# Mutating a minibinder against a bacterial ACT domain protein

The binder covered a surface centred on one short helix of its target, an ACT domain-containing protein from Pseudomonadota. That helix offered an aspartate, a glutamine, a histidine and several small hydrophobic side chains, with loops and glutamates nearby. The binder, 69 residues long, faced it with a helix, two strands and a loop.

Target sequence: MPAISNLPTLLAAMAPVLRPGVFVFCEMPELDGPTLAELSPVVVVQEGEAVTVVVSQDVAVAHGLTFGPAMRMISLTVHSALEAVGLTAAFATALAEAGVGANVVAGSRHDHIFVPEHQAEEAMTALKALQARSRG

Starting binder sequence: QERRERISDPNGRLELLVHEDDDDPDSREVILVLRAPRASAERARAVLERAAAVRERRGYTVTAELELN

Predicted starting complex, target first:
């Protein structure tokens, strides 16, 4: 399906999916090739003085990493163009109004949102409500 | 030395205990004990196997035990 950049279309079609598994953010002083391969992170961010990785909690524990709060990953299944305007603002606002902290990562095809594990159900409800009111 | 790492799970909590002999700098032995609910046994085994493999690659001799409750 081709990428969509029209905001009303994106909101109507965004279809959030709660991914299985629990994820954590880990800060590492550096990340070499062998370690990257072992951890298989879903997100890597080079921040200059450190590297942030997002990995499954099981992997972080097995490897003895220090990590932050348990998170769940929500993916918006609509194929959104990277140049699209307003999608992130819309769903981040909806989550904020529901009291949910959101950690957003844009992929080439889809947006992904990490939310505290204990708020995953509230987050899904808020995103589905946003989608529903955008269809109406 | 004992470190405890906790994992959230729908059926309760997994807890990995790591015991190392810190009094002998030449020691390459580590004991891993993973405590888990019986409903999570498959996930717990996978975590314990990975934890052991990580340490074996680092040159440790690993004793690993799974405790189901």
């Amino acid at each position: 399906m081709p990428a969509i950049s029209n905001l009303p279309t994106l909101l109507a079609a965004m279809a959030p999916v709660l991914r299985p598994g629990v994820f954590v953010f880990c800060e590492m002083p550096e990340l070499d090739g062998p370690t990257l391969a072992e951890l298989s992170p879903v997100v890597v961010v080079q921040e200059g003085e450190a590297v942030t990785v997002v990995v499954s909690q099981d992997v972080a524990v097995a490897h003895g990493l220090t990590f932050g709060p348990a998170m769940r990953m929500i993916s918006l299944t609509v194929h959104s163009a990277l140049e699209a305007v307003g999608l992130t603002a819309a769903f981040a606002t909806a989550l904020a109004e529901a009291g949910v902290g959101a950690n957003v990562v844009a992929g080439s095809r889809h947006d992904h949102i990490f939310v505290p594990e204990h708020q995953a159900e509230e987050a899904m409800t808020a995103l589905k409500a946003l989608q529903a009111r955008s269809r109406g | 030395q004992e470190r405890r790492e906790r994992i959230s799970d729908p059926n309760g909590r997994l807890e990995l205990l790591v015991h190392e002999d810190d009094d002998d700098p030449d020691s390459r032995e580590v004991i891993l004990v993973l405590r888990a609910p019986r409903a999570s046994a498959e996930r717990a085994r996978a975590v314990l196997e990975r934890a052991a493999a990580v340490r074996e690659r680092r040159g440790y001799t690993v004793t690993a035990e799974l405790e189901l409750n």

Nothing here was measured: the structures were computed, and each change in binding reflects how a structure prediction model scored the variant's interface. All mutations were in the binder. Each variant was built on, and compared with, the best design so far, called the incumbent.

## Variant 1: p.Leu16Lys + p.Val54Tyr

Leu16, on the binder's second strand, packed against target Val61, while Val54, on its helix, met target His63. The variant ranked lower. Tyr54 reached target Glu38 as well as His63, but Lys16 found no steady partner. The pose shifted, bringing binder Arg13 into a salt bridge with target Glu117 and taking binder Glu5 off Val61. Poorer cover of that hydrophobic valine may have mattered, though neither mutation was tested alone.

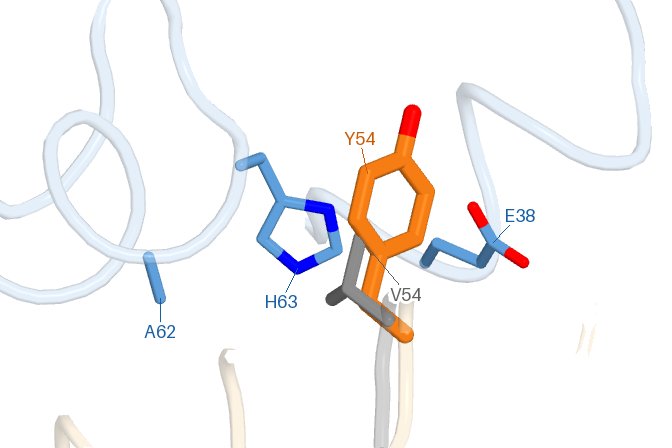
Position 54 is shown for p.Val54Tyr with target Glu38, Ala62 and His63; in the close-ups, old side chains are gray, new ones orange and target residues blue. In every panel, a dashed line is a polar contact in that particular model; some don't hold up in repeat predictions, and the text doesn't count them.

## Variant 2: p.Ala51Tyr

Ala51, in the binder's helix, rested against target Ala62. With tyrosine there, the design was far less likely to bind, by the model, and could not be placed confidently on the target. A methyl group had probably fitted where an aromatic ring had no room.

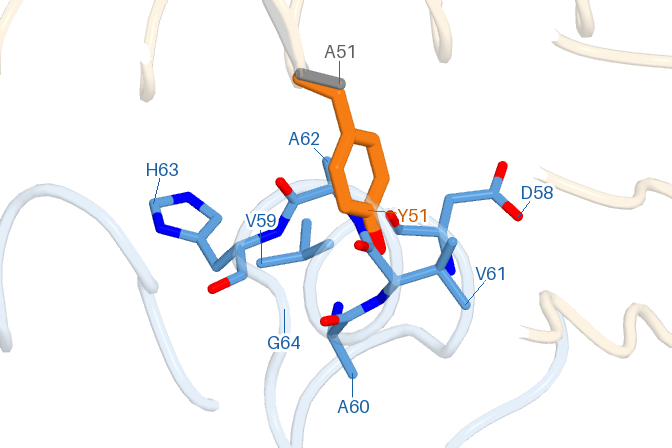
The p.Ala51Tyr variant is laid onto the incumbent's pose beside target Asp58 through Gly64.

## Variant 3: p.Ser8Thr

The backbone of Ser8, in a binder loop, hydrogen-bonded to target Gln57. The mutation was predicted to be harmless but no real help, so the incumbent stayed. Thr8 packed against target Glu117 in place of that bond, apparently an even trade.

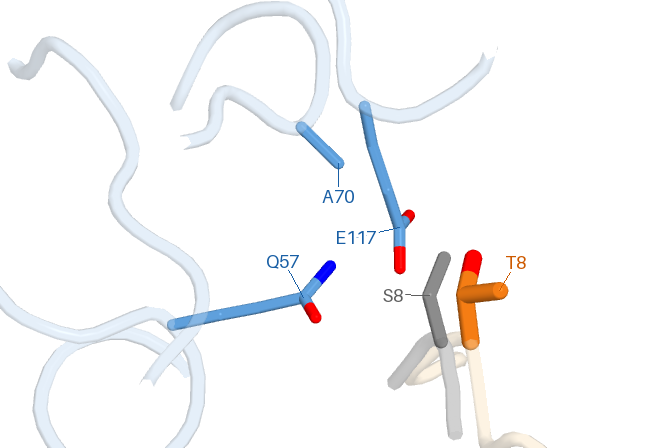
The site of p.Ser8Thr appears with target Gln57, Ala70 and Glu117.

## Variant 4: p.Arg6Leu + p.Arg50Gly

Arg6, on the binder's first strand, only grazed target Gln57, Val61 and Phe67. Arg50, in the helix, packed against target Val59 and Ala62 and hydrogen-bonded to His63 and the Glu38 backbone. The predicted effect was strongly negative, and no reliable pose emerged. Position 50 was the likelier cause, since glycine removes the whole side chain and tends to destabilize helices.

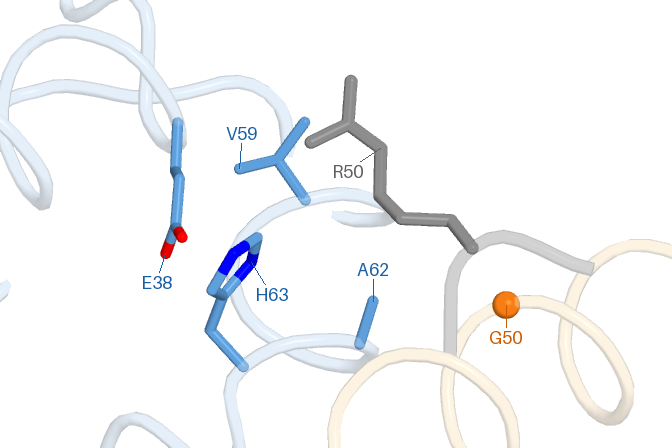
Target Glu38, Val59, Ala62 and His63 surround the site of p.Arg50Gly.

## Variant 5: p.Arg6Asn + p.Arg50Leu

The same two binder arginines were replaced, one at the interface's edge and one bridging target Glu38 and His63. This variant was far inferior by the score, with its placement uncertain. Leucine suits a helix but cannot form side-chain hydrogen bonds, which may explain part of the loss. The share due to Asn6 was unknown.

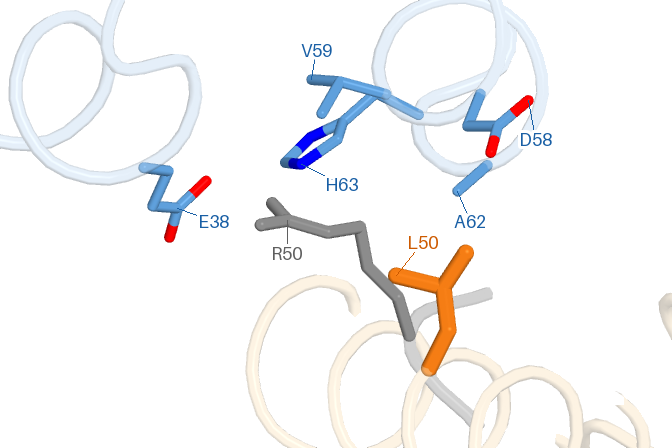
Overlaid on the incumbent's pose, p.Arg50Leu is drawn with target Glu38, Asp58, Val59, Ala62 and His63.

## Variant 6: p.Arg55Lys + p.Arg57Gln

On the binder's helix, Arg55 hydrogen-bonded to the backbone of target Ala62, and Arg57 formed a salt bridge with target Glu38. The variant ranked far lower, and the model settled on no trustworthy arrangement. Lysine keeps the charge but has less reach than arginine, while glutamine cannot form a salt bridge. Either loss, or both, could have been responsible.

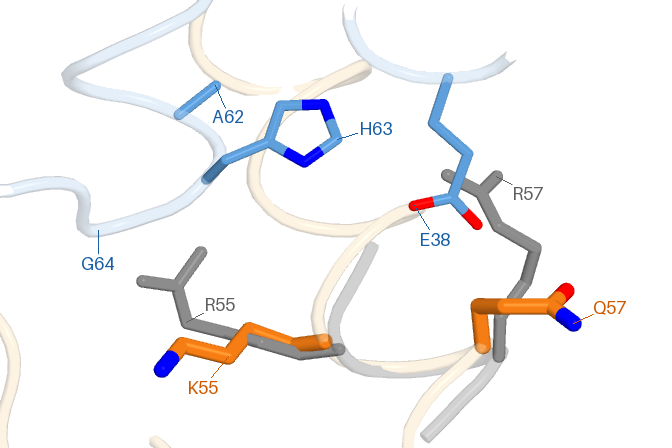
Both p.Arg55Lys and p.Arg57Gln are laid onto the incumbent's pose near target Glu38, Ala62, His63 and Gly64.

## Variant 7: p.Arg58Asn

Arg58, further along the binder's helix, just brushed target His63. The predicted effect was neutral, and the incumbent was retained. Asn58 made no lasting contact, while binder Arg50 gained packing against His63. At this stage, position 58 seemed to contribute little.

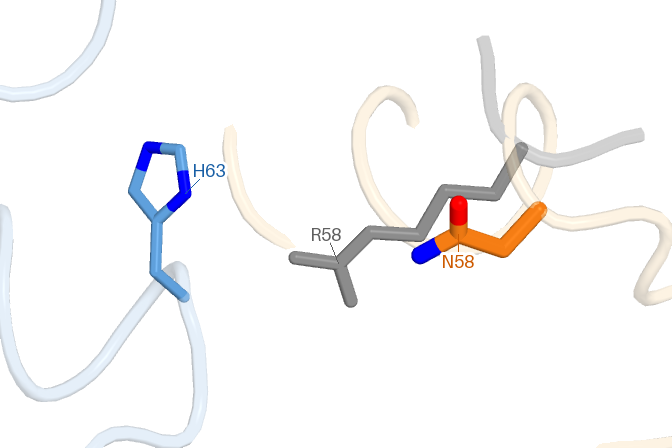
Target His63 is drawn beside p.Arg58Asn.

## Variant 8: p.Arg6Leu + p.Arg50His

Binder Arg6 lay at the margin, and Arg50 touched target Glu38, Val59, Ala62 and His63. The pair was predicted to be harmful. Leu6 skimmed target Gln57. His50 kept the Ala62 packing and the His63 hydrogen bond, but seemed too short to reach Glu38 and Val59. Because a pose survived with Leu6 present, Gly50 became the stronger suspect in variant 4.

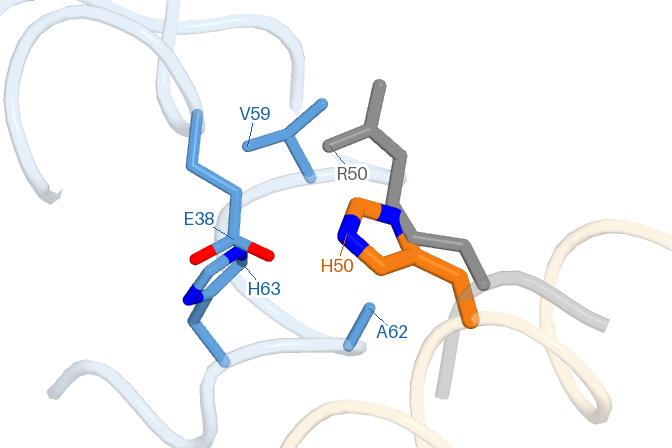
The p.Arg50His mutation is shown among target Glu38, Val59, Ala62 and His63.

## Variant 9: p.Glu5Val + p.Ala51Arg

Glu5, on the binder's first strand, lay against target Val61, and binder Ala51 against target Ala62. By the model, this variant was much less likely to bind, and its position was unresolved. Crowding by Arg51 would match the tyrosine result, although Val5 could have contributed.

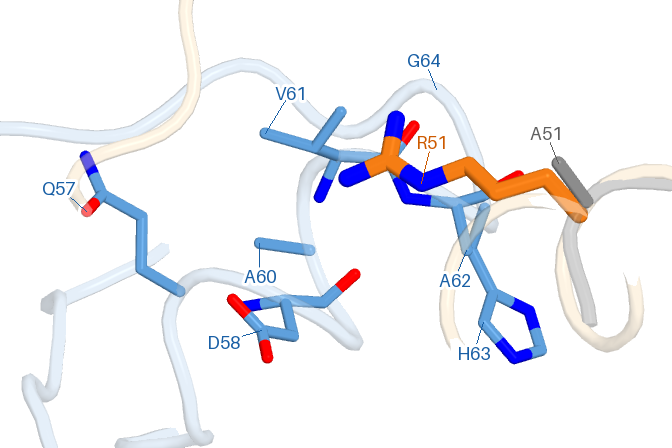
Placed on the incumbent's pose, p.Ala51Arg appears with target Gln57, Asp58 and Ala60 through Gly64.

## Variant 10: p.Ile7Leu

Ile7, also on the binder's first strand, packed against target Val61. The variant was superior by the score and became the incumbent. Leu7 kept that contact and extended to target Gln57 and Asp58. Leucine has the same atoms as isoleucine but branches further from the backbone, which probably let it fit the helix surface more fully.

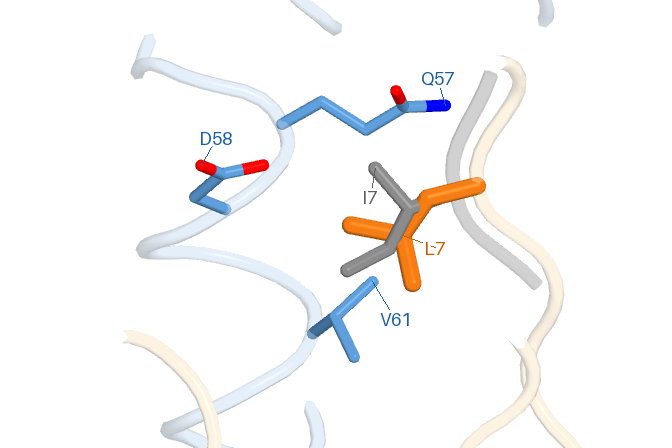
Target Gln57, Asp58 and Val61 frame p.Ile7Leu.

## Variant 11: p.Glu5Phe + p.Leu14Gly

Binder Glu5 touched target Val61, whereas Leu14, on the second strand, had no steady target contact. The predicted effect was strongly positive, and both mutations joined Leu7 in the new incumbent. Phe5 covered target Val61 and Gly64, while Gly14 stayed out of contact. Binder Arg3 gained a hydrogen bond to the Gly64 backbone, and binder Ser8 gained packing on target Val22 and another hydrogen bond to Gln57.

An aromatic ring plausibly suited the exposed valine and glycine better than a carboxylate did. Gly14 might also have let the strands settle differently, so the gain belonged to the pair.

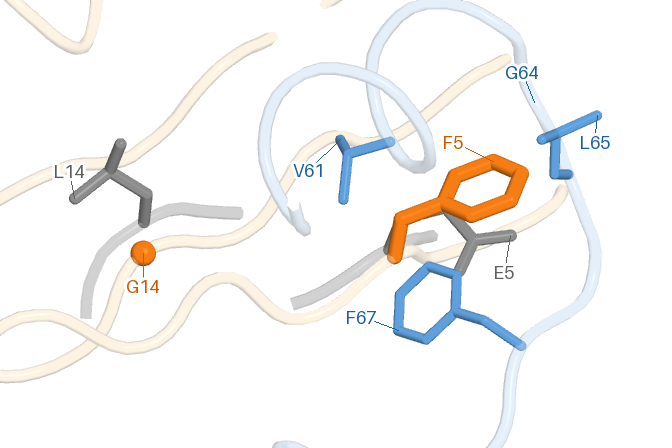
The sites of p.Glu5Phe and p.Leu14Gly are shown with target Val61, Gly64, Leu65 and Phe67.

## Variant 12: p.Arg43His

Arg43, in the binder's helix, formed a salt bridge with target Asp58. Histidine ranked far lower. It packed against Asp58 and hydrogen-bonded to it, but being short and mostly uncharged, was probably a poor substitute for the ion pair. Binder Arg6 gained a backbone bond to target Gln57, while Leu7 and Ser8 lost contacts there and Ser8 left target Val22.

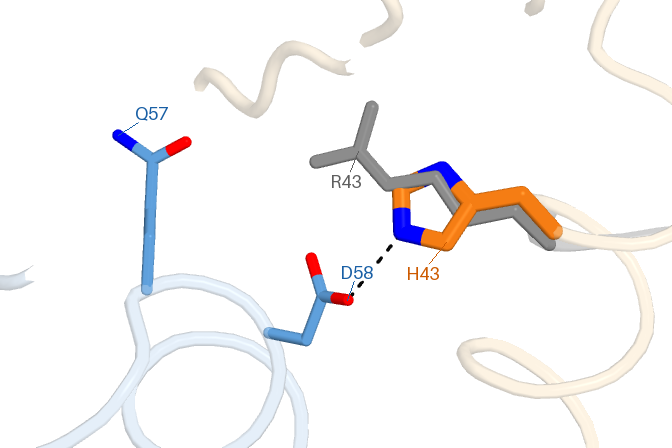
Target Gln57 and Asp58 are drawn with p.Arg43His.

## Variant 13: p.Ser8Val + p.Ala51Leu

By now, binder Ser8 packed against target Val22 and hydrogen-bonded to Gln57 and Glu117. Binder Ala51 still faced target Ala62. The combination was predicted to be very harmful and yielded no dependable pose. Valine lacks the serine hydroxyl, and leucine again enlarged position 51, so there were two plausible causes.

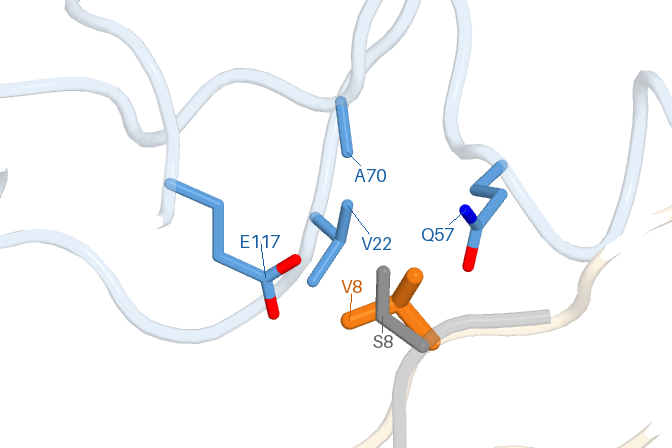
Superimposed on the incumbent's pose, p.Ser8Val is seen with target Val22, Gln57, Ala70 and Glu117.

## Variant 14: p.Arg43Lys

Binder Arg43, the salt-bridge partner of target Asp58, was exchanged for another basic residue. The variant was inferior by the score, though by less than histidine had been. Lys43 kept the salt bridge and packed against Asp58, so the contacts did not explain the decline. Arginine's flat guanidinium group may simply have paired better with the carboxylate.

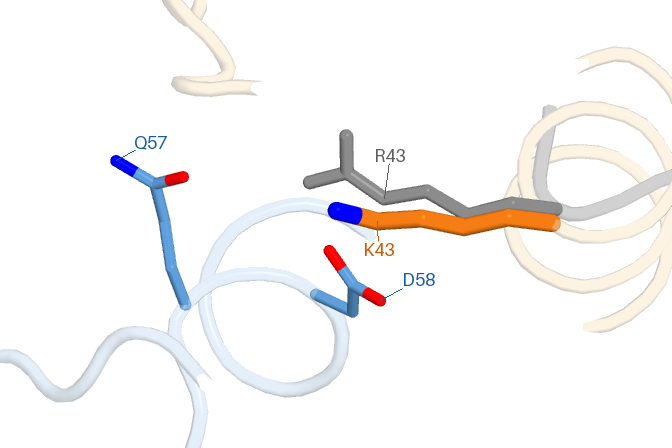
The p.Arg43Lys mutation appears beside target Gln57 and Asp58.

## Variant 15: p.Arg50Ile

Binder Arg50 lay across target Val59, Ala62 and His63, hydrogen-bonding to His63 and the Glu38 backbone. With isoleucine, the design was less likely to bind, by the model. Only the Ala62 packing remained. As the one mutation made alone at this position, it gave the clearest evidence that arginine's length and polar tip were useful.

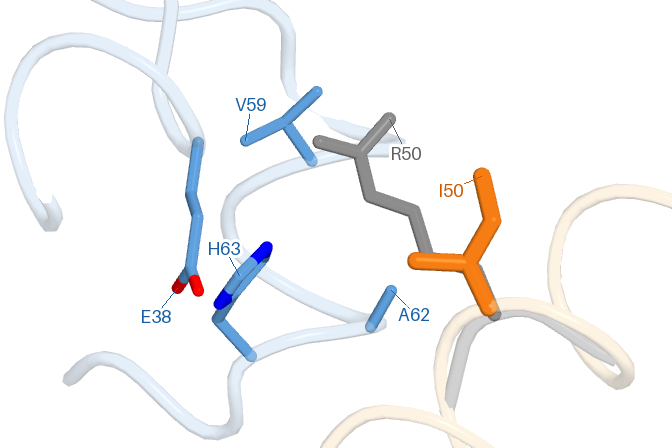
Target Glu38, Val59, Ala62 and His63 are shown around p.Arg50Ile.

## Variant 16: p.Leu16Phe + p.Val54Phe

Binder Leu16 packed against target Val61, and binder Val54 against target His63. The predicted effect was large and negative. Both rings kept those partners, and binder Phe5 gained target Phe67. However, binder Leu7 and Ser8 lost contacts with target Gln57, and binder Arg58 lost a hydrogen bond it had by then formed with the His63 backbone. The added bulk may have pushed neighbouring residues out of place.

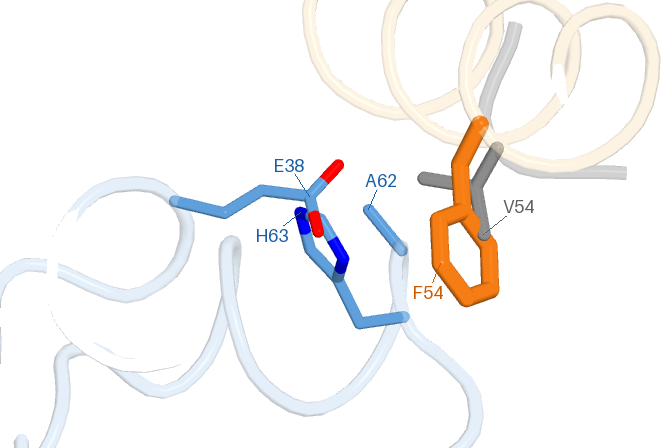
The site of p.Val54Phe is drawn with target Glu38, Ala62 and His63.

## Variant 17: p.Ala51Met

Binder Ala51, against target Ala62, was replaced with a long, flexible side chain. The variant ranked far lower. Met51 still touched Ala62, but binder Arg3 and Phe5 lost their contacts with target Gly64, and binder Pro10 replaced Ser8 against target Val22. Even a flexible residue seemed to wedge the surfaces apart, consistent with every other enlargement here.

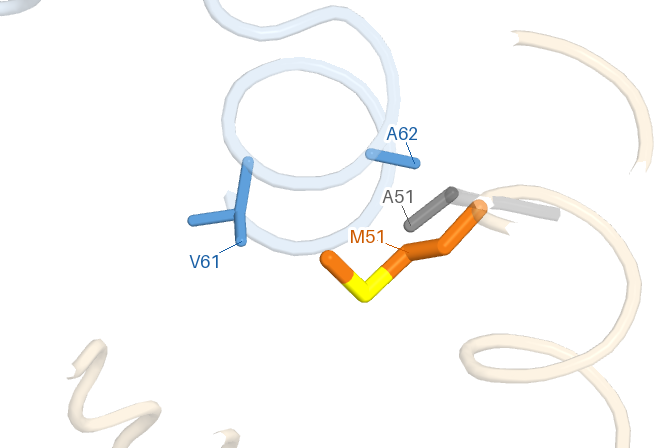
Target Val61 and Ala62 are shown next to p.Ala51Met.

## Variant 18: p.Ser8Asp + p.Arg43Glu

Binder Ser8 contacted target Val22, Gln57 and Glu117, while binder Arg43 paired with target Asp58. The variant was far inferior by the score, and the model could not dock it with confidence. Each mutation put a negative charge near an acidic target residue, so repulsion at either site was a reasonable explanation.

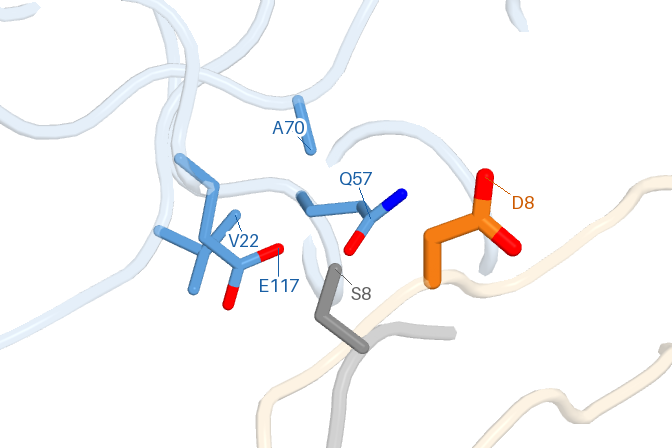
Laid onto the incumbent's pose, p.Ser8Asp appears with target Val22, Gln57, Ala70 and Glu117.

## Variant 19: p.Leu7Ile + p.Val47Pro

Binder Leu7 packed against target Gln57 and Val61, and Val47, within the binder's helix, against target Asp58. These mutations were predicted to be severely harmful, leaving no credible pose. The first undid an earlier gain, but the starting design had held a pose with Ile7. Proline, which breaks a helix's backbone hydrogen bonding, was therefore the likelier main cause.

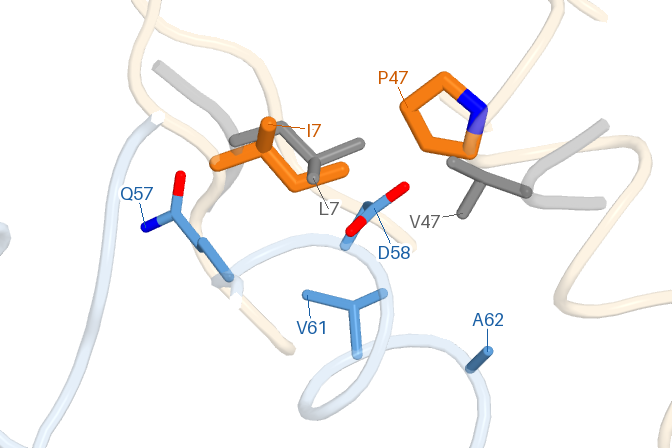
Both p.Leu7Ile and p.Val47Pro are drawn with target Gln57, Asp58, Val61 and Ala62.

## The final design

The best design overall was variant 11, carrying p.Glu5Phe + p.Ile7Leu + p.Leu14Gly. It ranked far higher than the starting binder, and its predicted interface was confident.

Final binder sequence: QERRFRLSDPNGRGELLVHEDDDDPDSREVILVLRAPRASAERARAVLERAAAVRERRGYTVTAELELN

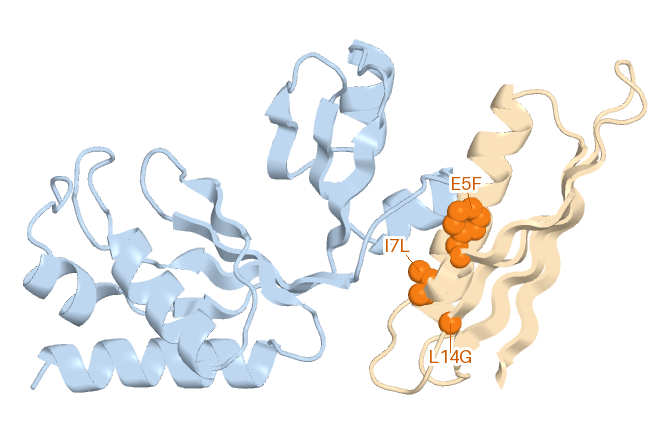
The final complex shows the target in pale blue, the binder in pale orange and the side chains that differ from the start as orange spheres.

## What this target wanted from a binder

The predictions favored hydrophobic cover over target Val61, supplied by binder Phe5, Leu7 and Leu16. Leucine outranked isoleucine at position 7, while the support for Phe5 came only together with Gly14. At the edge of this patch, binder Arg3 bonded to the target's Gly64 backbone, and the small, polar Ser8 met target Gln57 and Glu117. Threonine was tolerated at position 8 in the starting design.

Along the binder's helix, the model preferred arginine at position 43, opposite target Asp58, and at position 50, spanning target Glu38 to His63. Binder Arg55 and Arg57, tested only jointly, also looked worth keeping. Between these long side chains it favored compact ones: Val47, Val54 and above all Ala51, close against target Ala62.

The predictions argued against any larger residue at binder position 51 and against shortening Arg43 or Arg50. With less certainty, because the mutations came in pairs, they also disfavored aromatic bulk at position 54, lysine or phenylalanine at 16, proline within the helix, and acidic side chains facing target Asp58 or Glu117.